# Substitutions in a nanobody against a thioesterase domain-containing protein

Target, a thioesterase domain-containing protein: MTAVGDPGPFSAHLGFRVVRADGDGAVVEADPGPEHLNGGGILHGGYLSALLDSATGWAVHAAGPEGMIAPHVQLNAQFLKAGVAGQPLVCTATCTSVGGRICTTQGEVTQAGRVIARATGTHAVISRG

Starting nanobody (numbered sequentially, like the target): QVQLVESGGGVVQPGRSLRLSCAASGSVSSIIFMGWYRQAPGKQRELVASIVSENDYTNYADSVKGRFTISRDNSKNTMYLQMNSLKPEDTAVYYCYAYSGPNGDWDLASLQLYWGQGTQVTVSS

The predicted pose of the binder on its target:
Amino acid sequence: MTAVGDPGPFSAHLGFRVVRADGDGAVVEADPGPEHLNGGGILHGGYLSALLDSATGWAVHAAGPEGMIAPHVQLNAQFLKAGVAGQPLVCTATCTSVGGRICTTQGEVTQAGRVIARATGTHAVISRG
Amino acid sequence: QVQLVESGGGVVQPGRSLRLSCAASGSVSSIIFMGWYRQAPGKQRELVASIVSENDYTNYADSVKGRFTISRDNSKNTMYLQMNSLKPEDTAVYYCYAYSGPNGDWDLASLQLYWGQGTQVTVSS
């Protein structure tokens, strides 16, 4: 699947691919490998958080006015089930509100038919375009 | 409490096939996910193929898609990797791995990862 846009160097390094980003939300995919595991052998919470950060950021970008810049000021993640290397991840995110100063988002990571992590995001508008 | 034993490695010419086996013993009913890694000398481990026990969802590394097939025989508690059209680039030690969850659950606190000892595959032209 061809990526929708430039994910930036950190997301590219982690192998995240933006599959869709529009007014209805964003979808980011990943193929976790052994380098993404924690010491206990499951997917690192930080790796899942980076995926949620990427998807919610794309959701804000797609939902706001063209040229809006609204970086995260908060990401609150919950880890619900173990993730494993070797099965693809799909992260879906939506922008729940677009304000003049603040945007809010939510995101969800699924693997093998299971929701394994969720997040809410708060984004501060620093440029309206 | 899960033990994994690989077999089926060997030396073959390019274009030929091998079938790897991974026999599981111990608490085998709790295995939820199995797969194969490989590691070539001087390289990082890479995922080759995996299979989810509940629904047989499979996944393959791009480098092996169309050539390798992962499968399971639940009556023998054995996972297989059929490797066709082998290339020199497939030369590596192949490791079986499994995740075990006590209630068949992908639980954060109790899911454990087990490894086999590895079996050598050498594709020599």

All structures here are predictions, and each effect comes from comparing modelled interfaces, with nothing measured.

## L113D

Replacing the nanobody's CDR3 residue Leu113 with aspartate made predicted affinity much lower. The leucine had packed against the target's Gly41, and the mutant could not be placed reliably on the target. Glycine exposes a patch of backbone that a nonpolar side chain can cover, whereas a carboxylate would probably give up water there for little return. The starting sequence remained the working design.

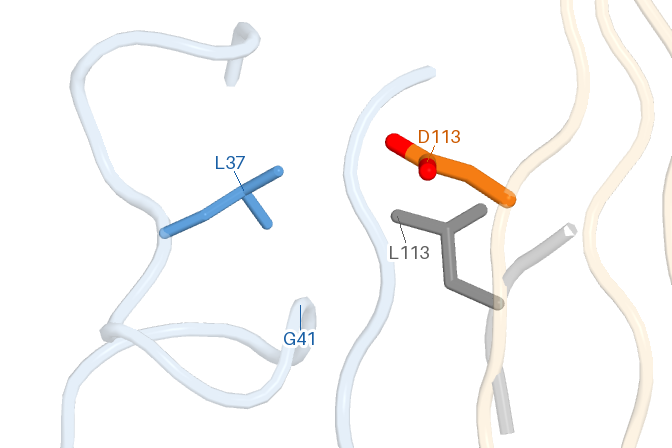
L113D beside the target's Leu37 and Gly41, with the old side chain in gray, the new one in orange and target residues in blue. The close-ups each come from a single predicted structure, whose polar contacts are dashed; some don't hold up in repeat predictions, and the text doesn't count them.

## E54R

With arginine in place of Glu54 in CDR2, predicted affinity was lower. The glutamate had formed a salt bridge with the target's Arg114. No dependable binding mode emerged for the mutant, but reversing the charge would be expected to turn that attraction into repulsion. Glu54 stayed.

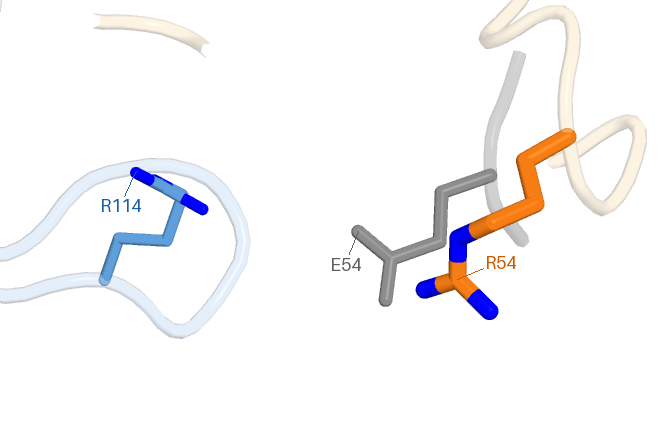
E54R and the target's Arg114.

## L113S

Serine at CDR3 position 113 gave lower predicted affinity, and leucine was kept. The model left this mutant's placement uncertain. Since an uncharged replacement also fared poorly, the result with aspartate was probably about more than charge: both side chains lack the nonpolar bulk that leucine laid over the target's Gly41.

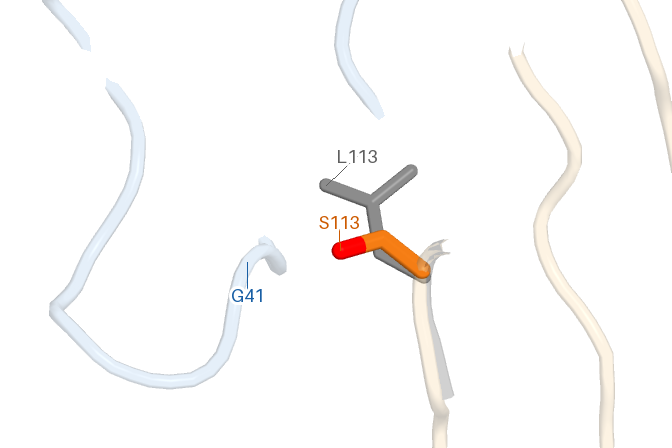
L113S near the target's Gly41, with the mutant laid onto the earlier design's pose.

## W106E

Predicted affinity was lower when Trp106 in CDR3 became glutamate. The tryptophan had packed against the target's Val84 and Arg114, while its backbone hydrogen-bonded to that of Ala82. Glutamate might seem a good partner for arginine, but it cannot supply a broad, flat surface to cover these side chains. That loss may explain why no convincing complex formed in the model. Trp106 was retained.

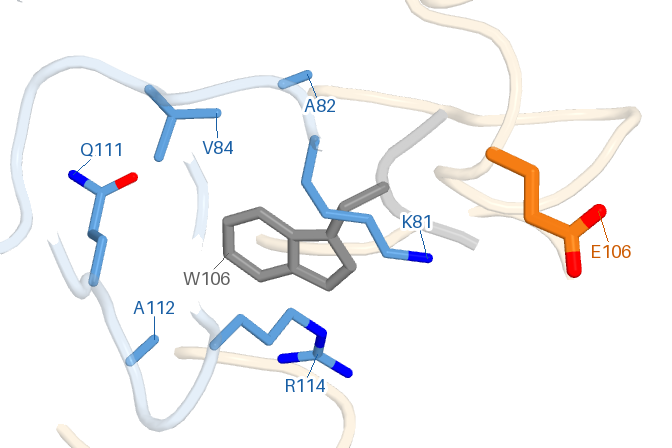
W106E among the target's Lys81, Ala82, Val84, Gln111, Ala112 and Arg114, with the mutant laid onto the earlier design's pose.

## F33D

Changing Phe33 in CDR1 to aspartate led to lower predicted affinity. The ring had rested on Val84, Gly86 and Gln87 in a target loop, and the mutant's binding mode was unresolved. This uncharged stretch probably suits a nonpolar partner better than a partly buried acid. The working design was unchanged.

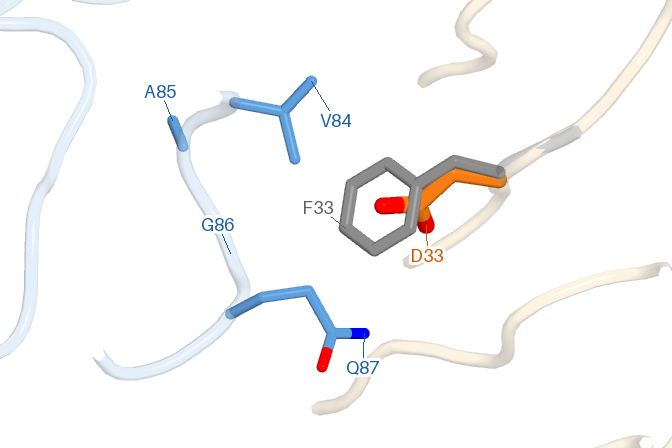
F33D next to the target's Val84, Ala85, Gly86 and Gln87.

## I32V

Shortening Ile32 in CDR1 to valine gave higher predicted affinity, and this mutant became the working design. Neither side chain touched the target consistently. Elsewhere, the backbone of the nanobody's Tyr57 gained a hydrogen bond to the target's Gln87. The smaller residue may have let the neighbouring loops settle differently, though the contacts did not show how.

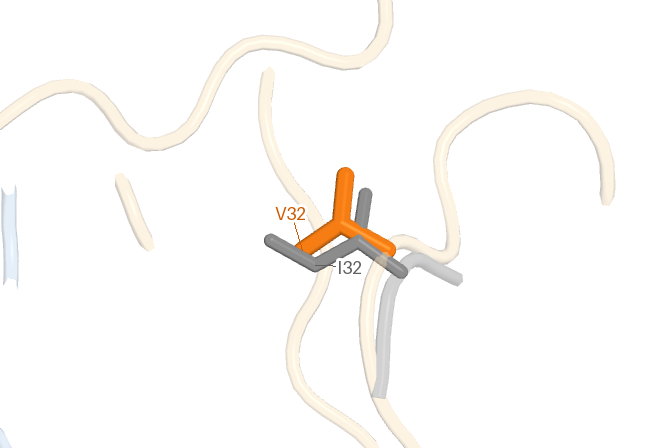
I32V, with no target residue close enough to be drawn.

## S53T, Y57K, L108I and Q112K

This mutant combined S53T and Y57K in CDR2 with L108I and Q112K in CDR3, and its predicted affinity was higher. All four substitutions entered the working design.

Ile108 kept leucine's packing on the target's Phe79, Leu80 and Lys81 and also reached Ala82, so its branched shape may have fitted that surface well. Lys57 preserved the backbone hydrogen bond to the target's Gln87 but lost the tyrosine's packing on Ala112. Nanobody positions 53 and 112 had no persistent contact before or after, and framework residue Leu47 lost touch with the target's Gly33. Because the substitutions came together, none could be credited individually.

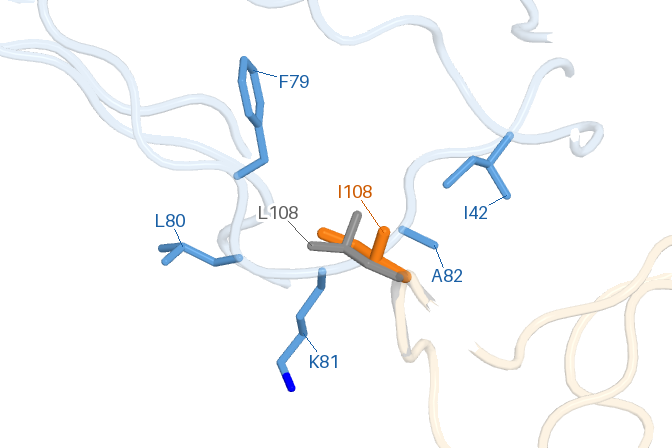
L108I with the target's Ile42, Phe79, Leu80, Lys81 and Ala82.

## L111M

Methionine in place of Leu111 in CDR3 resulted in lower predicted affinity. Both residues packed on the target's Ala82, so the contacts offered no explanation. Methionine is more flexible and may have cost more to hold still, without covering anything new. Leucine stayed.

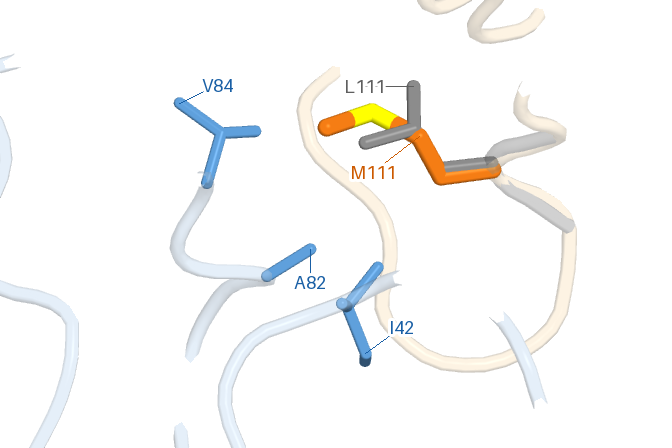
L111M near the target's Ile42, Ala82 and Val84.

## F33L

Predicted affinity was higher with leucine replacing Phe33 in CDR1, and the substitution was carried forward. Leucine packed only on the target's Gln87, giving up the ring's contacts with Val84 and Gly86.

The gains appeared in the nanobody's CDR3. Tyr99 acquired a hydrogen bond to the backbone of the target's Ala85, although it stopped packing on Gly41. Trp106 reached the target's Ala112, and Leu113 regained its packing on Gly41. A smaller side chain that was still nonpolar, unlike aspartate, may have allowed CDR3 to seat better.

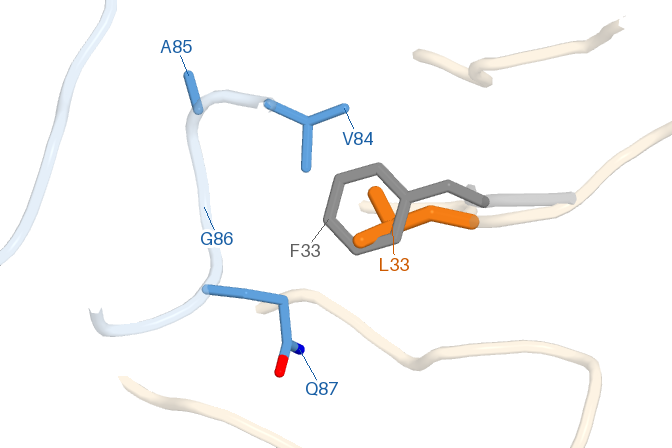
F33L against the target's Val84, Ala85, Gly86 and Gln87.

## S110T

The CDR3 substitution S110T produced higher predicted affinity and joined the working design. Neither serine nor threonine made lasting contact with the target, so the interface did not account for the gain. Threonine's branched side chain restricts the backbone more and could have steadied the loop between the nanobody's Ile108 and Leu111.

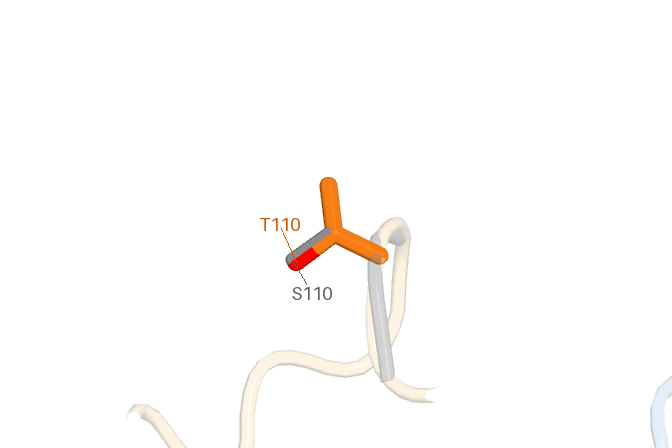
S110T, with no target residue within drawing range.

## L33F

Returning CDR1 position 33 to phenylalanine, now with Thr110 present, made predicted affinity much lower. The ring added the target's Val84 to the Gln87 contact that leucine had made, but other interactions disappeared. The nanobody's Leu47 no longer packed on the target's Gly33, nor Ser50 on Gly86, and Tyr97 lost a hydrogen bond to the backbone of Ala85.

This agreed with F33L in suggesting that the ring gained local contact at the expense of the surrounding fit. Leu33 was kept.

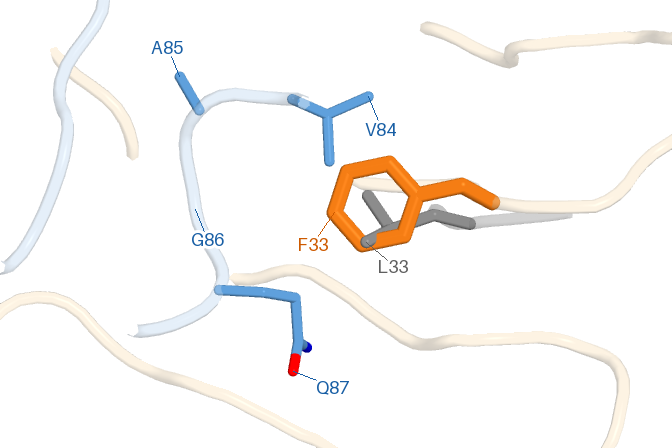
L33F beside the target's Val84, Ala85, Gly86 and Gln87.

## L113S revisited

When serine replaced Leu113 in the current working design, predicted affinity was much lower. Serine only grazed the target's Gly41, where leucine had packed. The nanobody's Leu47 also lost its contacts with the target's Gly33, Pro34 and Ala85, suggesting that Leu113 helped hold the framework face against the target. The substitution was again left out.

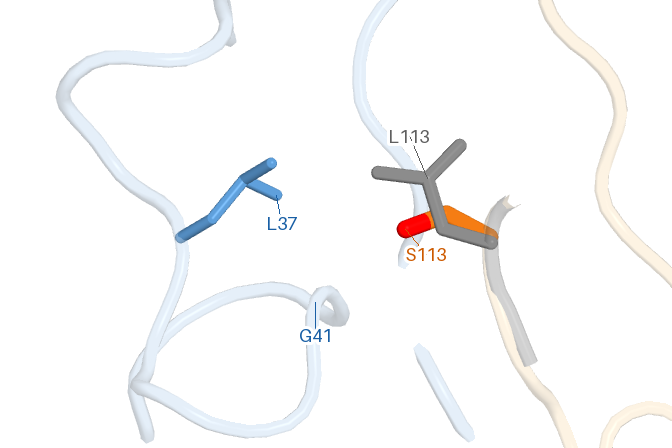
L113S near the target's Leu37 and Gly41.

## D107G

Exchanging Asp107 in CDR3 for glycine yielded lower predicted affinity, so aspartate remained. Both residues merely brushed the target's Ala82, but the mutant lost the hydrogen bond from the nanobody's Tyr97 to the backbone of the target's Ala85. Glycine may have loosened the loop between the nanobody's Trp106 and Ile108, both of which packed on the target.

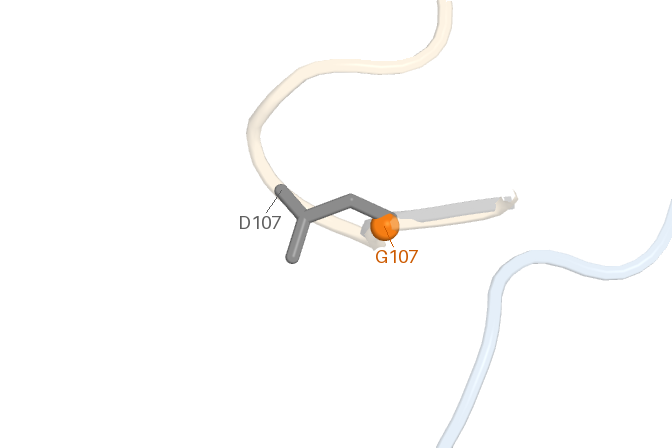
D107G, with no target residue near enough to be shown.

## V52M, N59S, Y99L and D107I

Combining V52M and N59S in CDR2 with Y99L and D107I in CDR3 left predicted affinity much lower, and none was adopted. The nanobody shifted on the target.

Asn59 had hydrogen-bonded to the backbone of the target's Gly86 and packed on Pro88, whereas the shorter serine only skimmed Ala85 and Gly86. Tyr99 had hydrogen-bonded to the backbone of the target's Gly41 and Ala85 and packed on Val84, whereas leucine packed on Ile42 instead. Met52 kept valine's contact with the target's Gln87, and Ile107 made only glancing contact with Leu80 and Lys81.

In the shifted pose, the nanobody's Ile108 gained a backbone hydrogen bond with the target's Leu80. Its Leu33 moved from the target's Gln87 to Val84, and its Leu47 left Gly33 and Gly86. The lost hydrogen bonds were a plausible cause of the drop, but this mutant could not separate the effects.

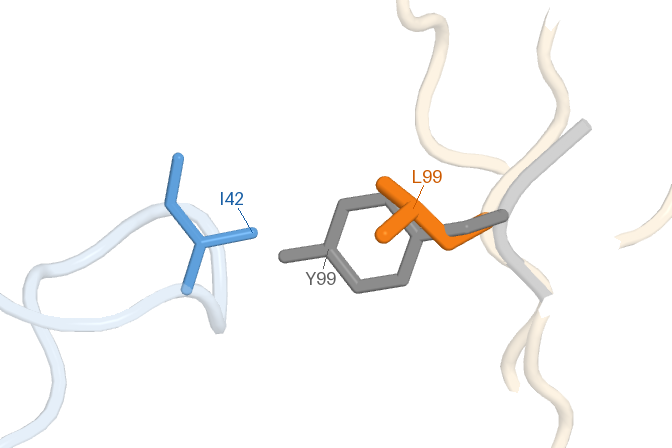
Y99L and the target's Ile42, with the old binder laid onto the new pose.

## Y99F

Removing the hydroxyl from Tyr99 in CDR3, by substituting phenylalanine, gave lower predicted affinity. The ring still packed on the target's Val84, but the hydrogen bonds to the backbone of Gly41 and Ala85 were gone, and the nanobody's Leu47 lost contact with the target's Pro34. The hydroxyl therefore seemed to matter in its own right, linking separate target loops. Tyr99 was retained.

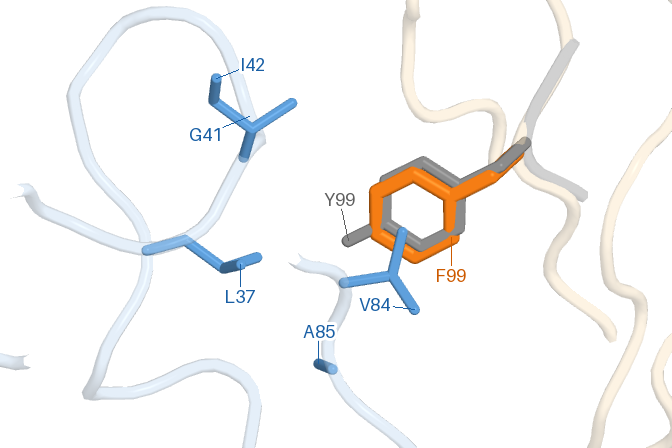
Y99F among the target's Leu37, Gly41, Ile42, Val84 and Ala85.

## The final design and what the target wants

The best design overall carried I32V, F33L, S53T, Y57K, L108I, S110T and Q112K. Its interface was modelled with confidence, and its predicted affinity was much higher than that of the starting nanobody.

Final sequence: QVQLVESGGGVVQPGRSLRLSCAASGSVSSIVLMGWYRQAPGKQRELVASIVTENDKTNYADSVKGRFTISRDNSKNTMYLQMNSLKPEDTAVYYCYAYSGPNGDWDIATLKLYWGQGTQVTVSS

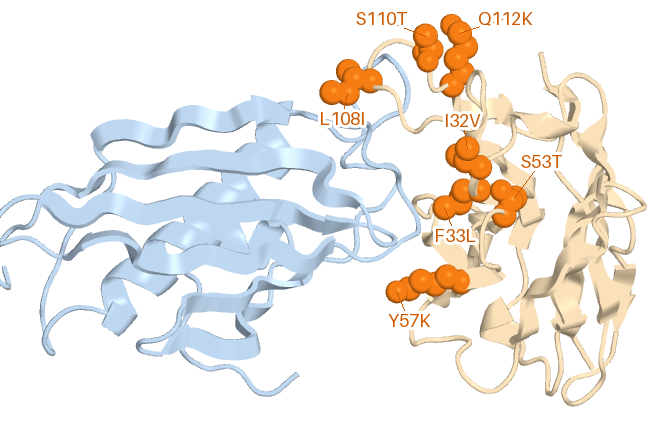
The whole final complex, with the target in pale blue, the nanobody in pale orange and side chains that differ from the start as orange spheres.

The predictions favored nonpolar cover over the target's loops, supported by well-placed polar groups. In CDR3, that meant Trp106 over the target's Val84, Ala112 and Arg114, a branched aliphatic residue at 108 along Phe79 to Lys81, Leu111 on Ile42 and Ala82, and Leu113 on Gly41. In CDR1, a medium-sized nonpolar residue at 33 suited the target's Gln87. Val32 and Thr110 were also favored, apparently indirectly.

The preferred polar partners were Tyr99 for the backbone of the target's Gly41 and Ala85, and Glu54 for its Arg114. The nanobody's Ser50, Asn59 and Tyr97 also hydrogen-bonded to the target's Ala85 to Gln87 stretch, and Tyr37, Arg45 and Leu47 packed on Pro34, though none of these was varied alone.

In the nanobody, the predictions argued against acids at 33, 106 and 113, serine at 113, a positive charge at 54, phenylalanine at 33 or 99, and the more flexible glycine at 107 or methionine at 111.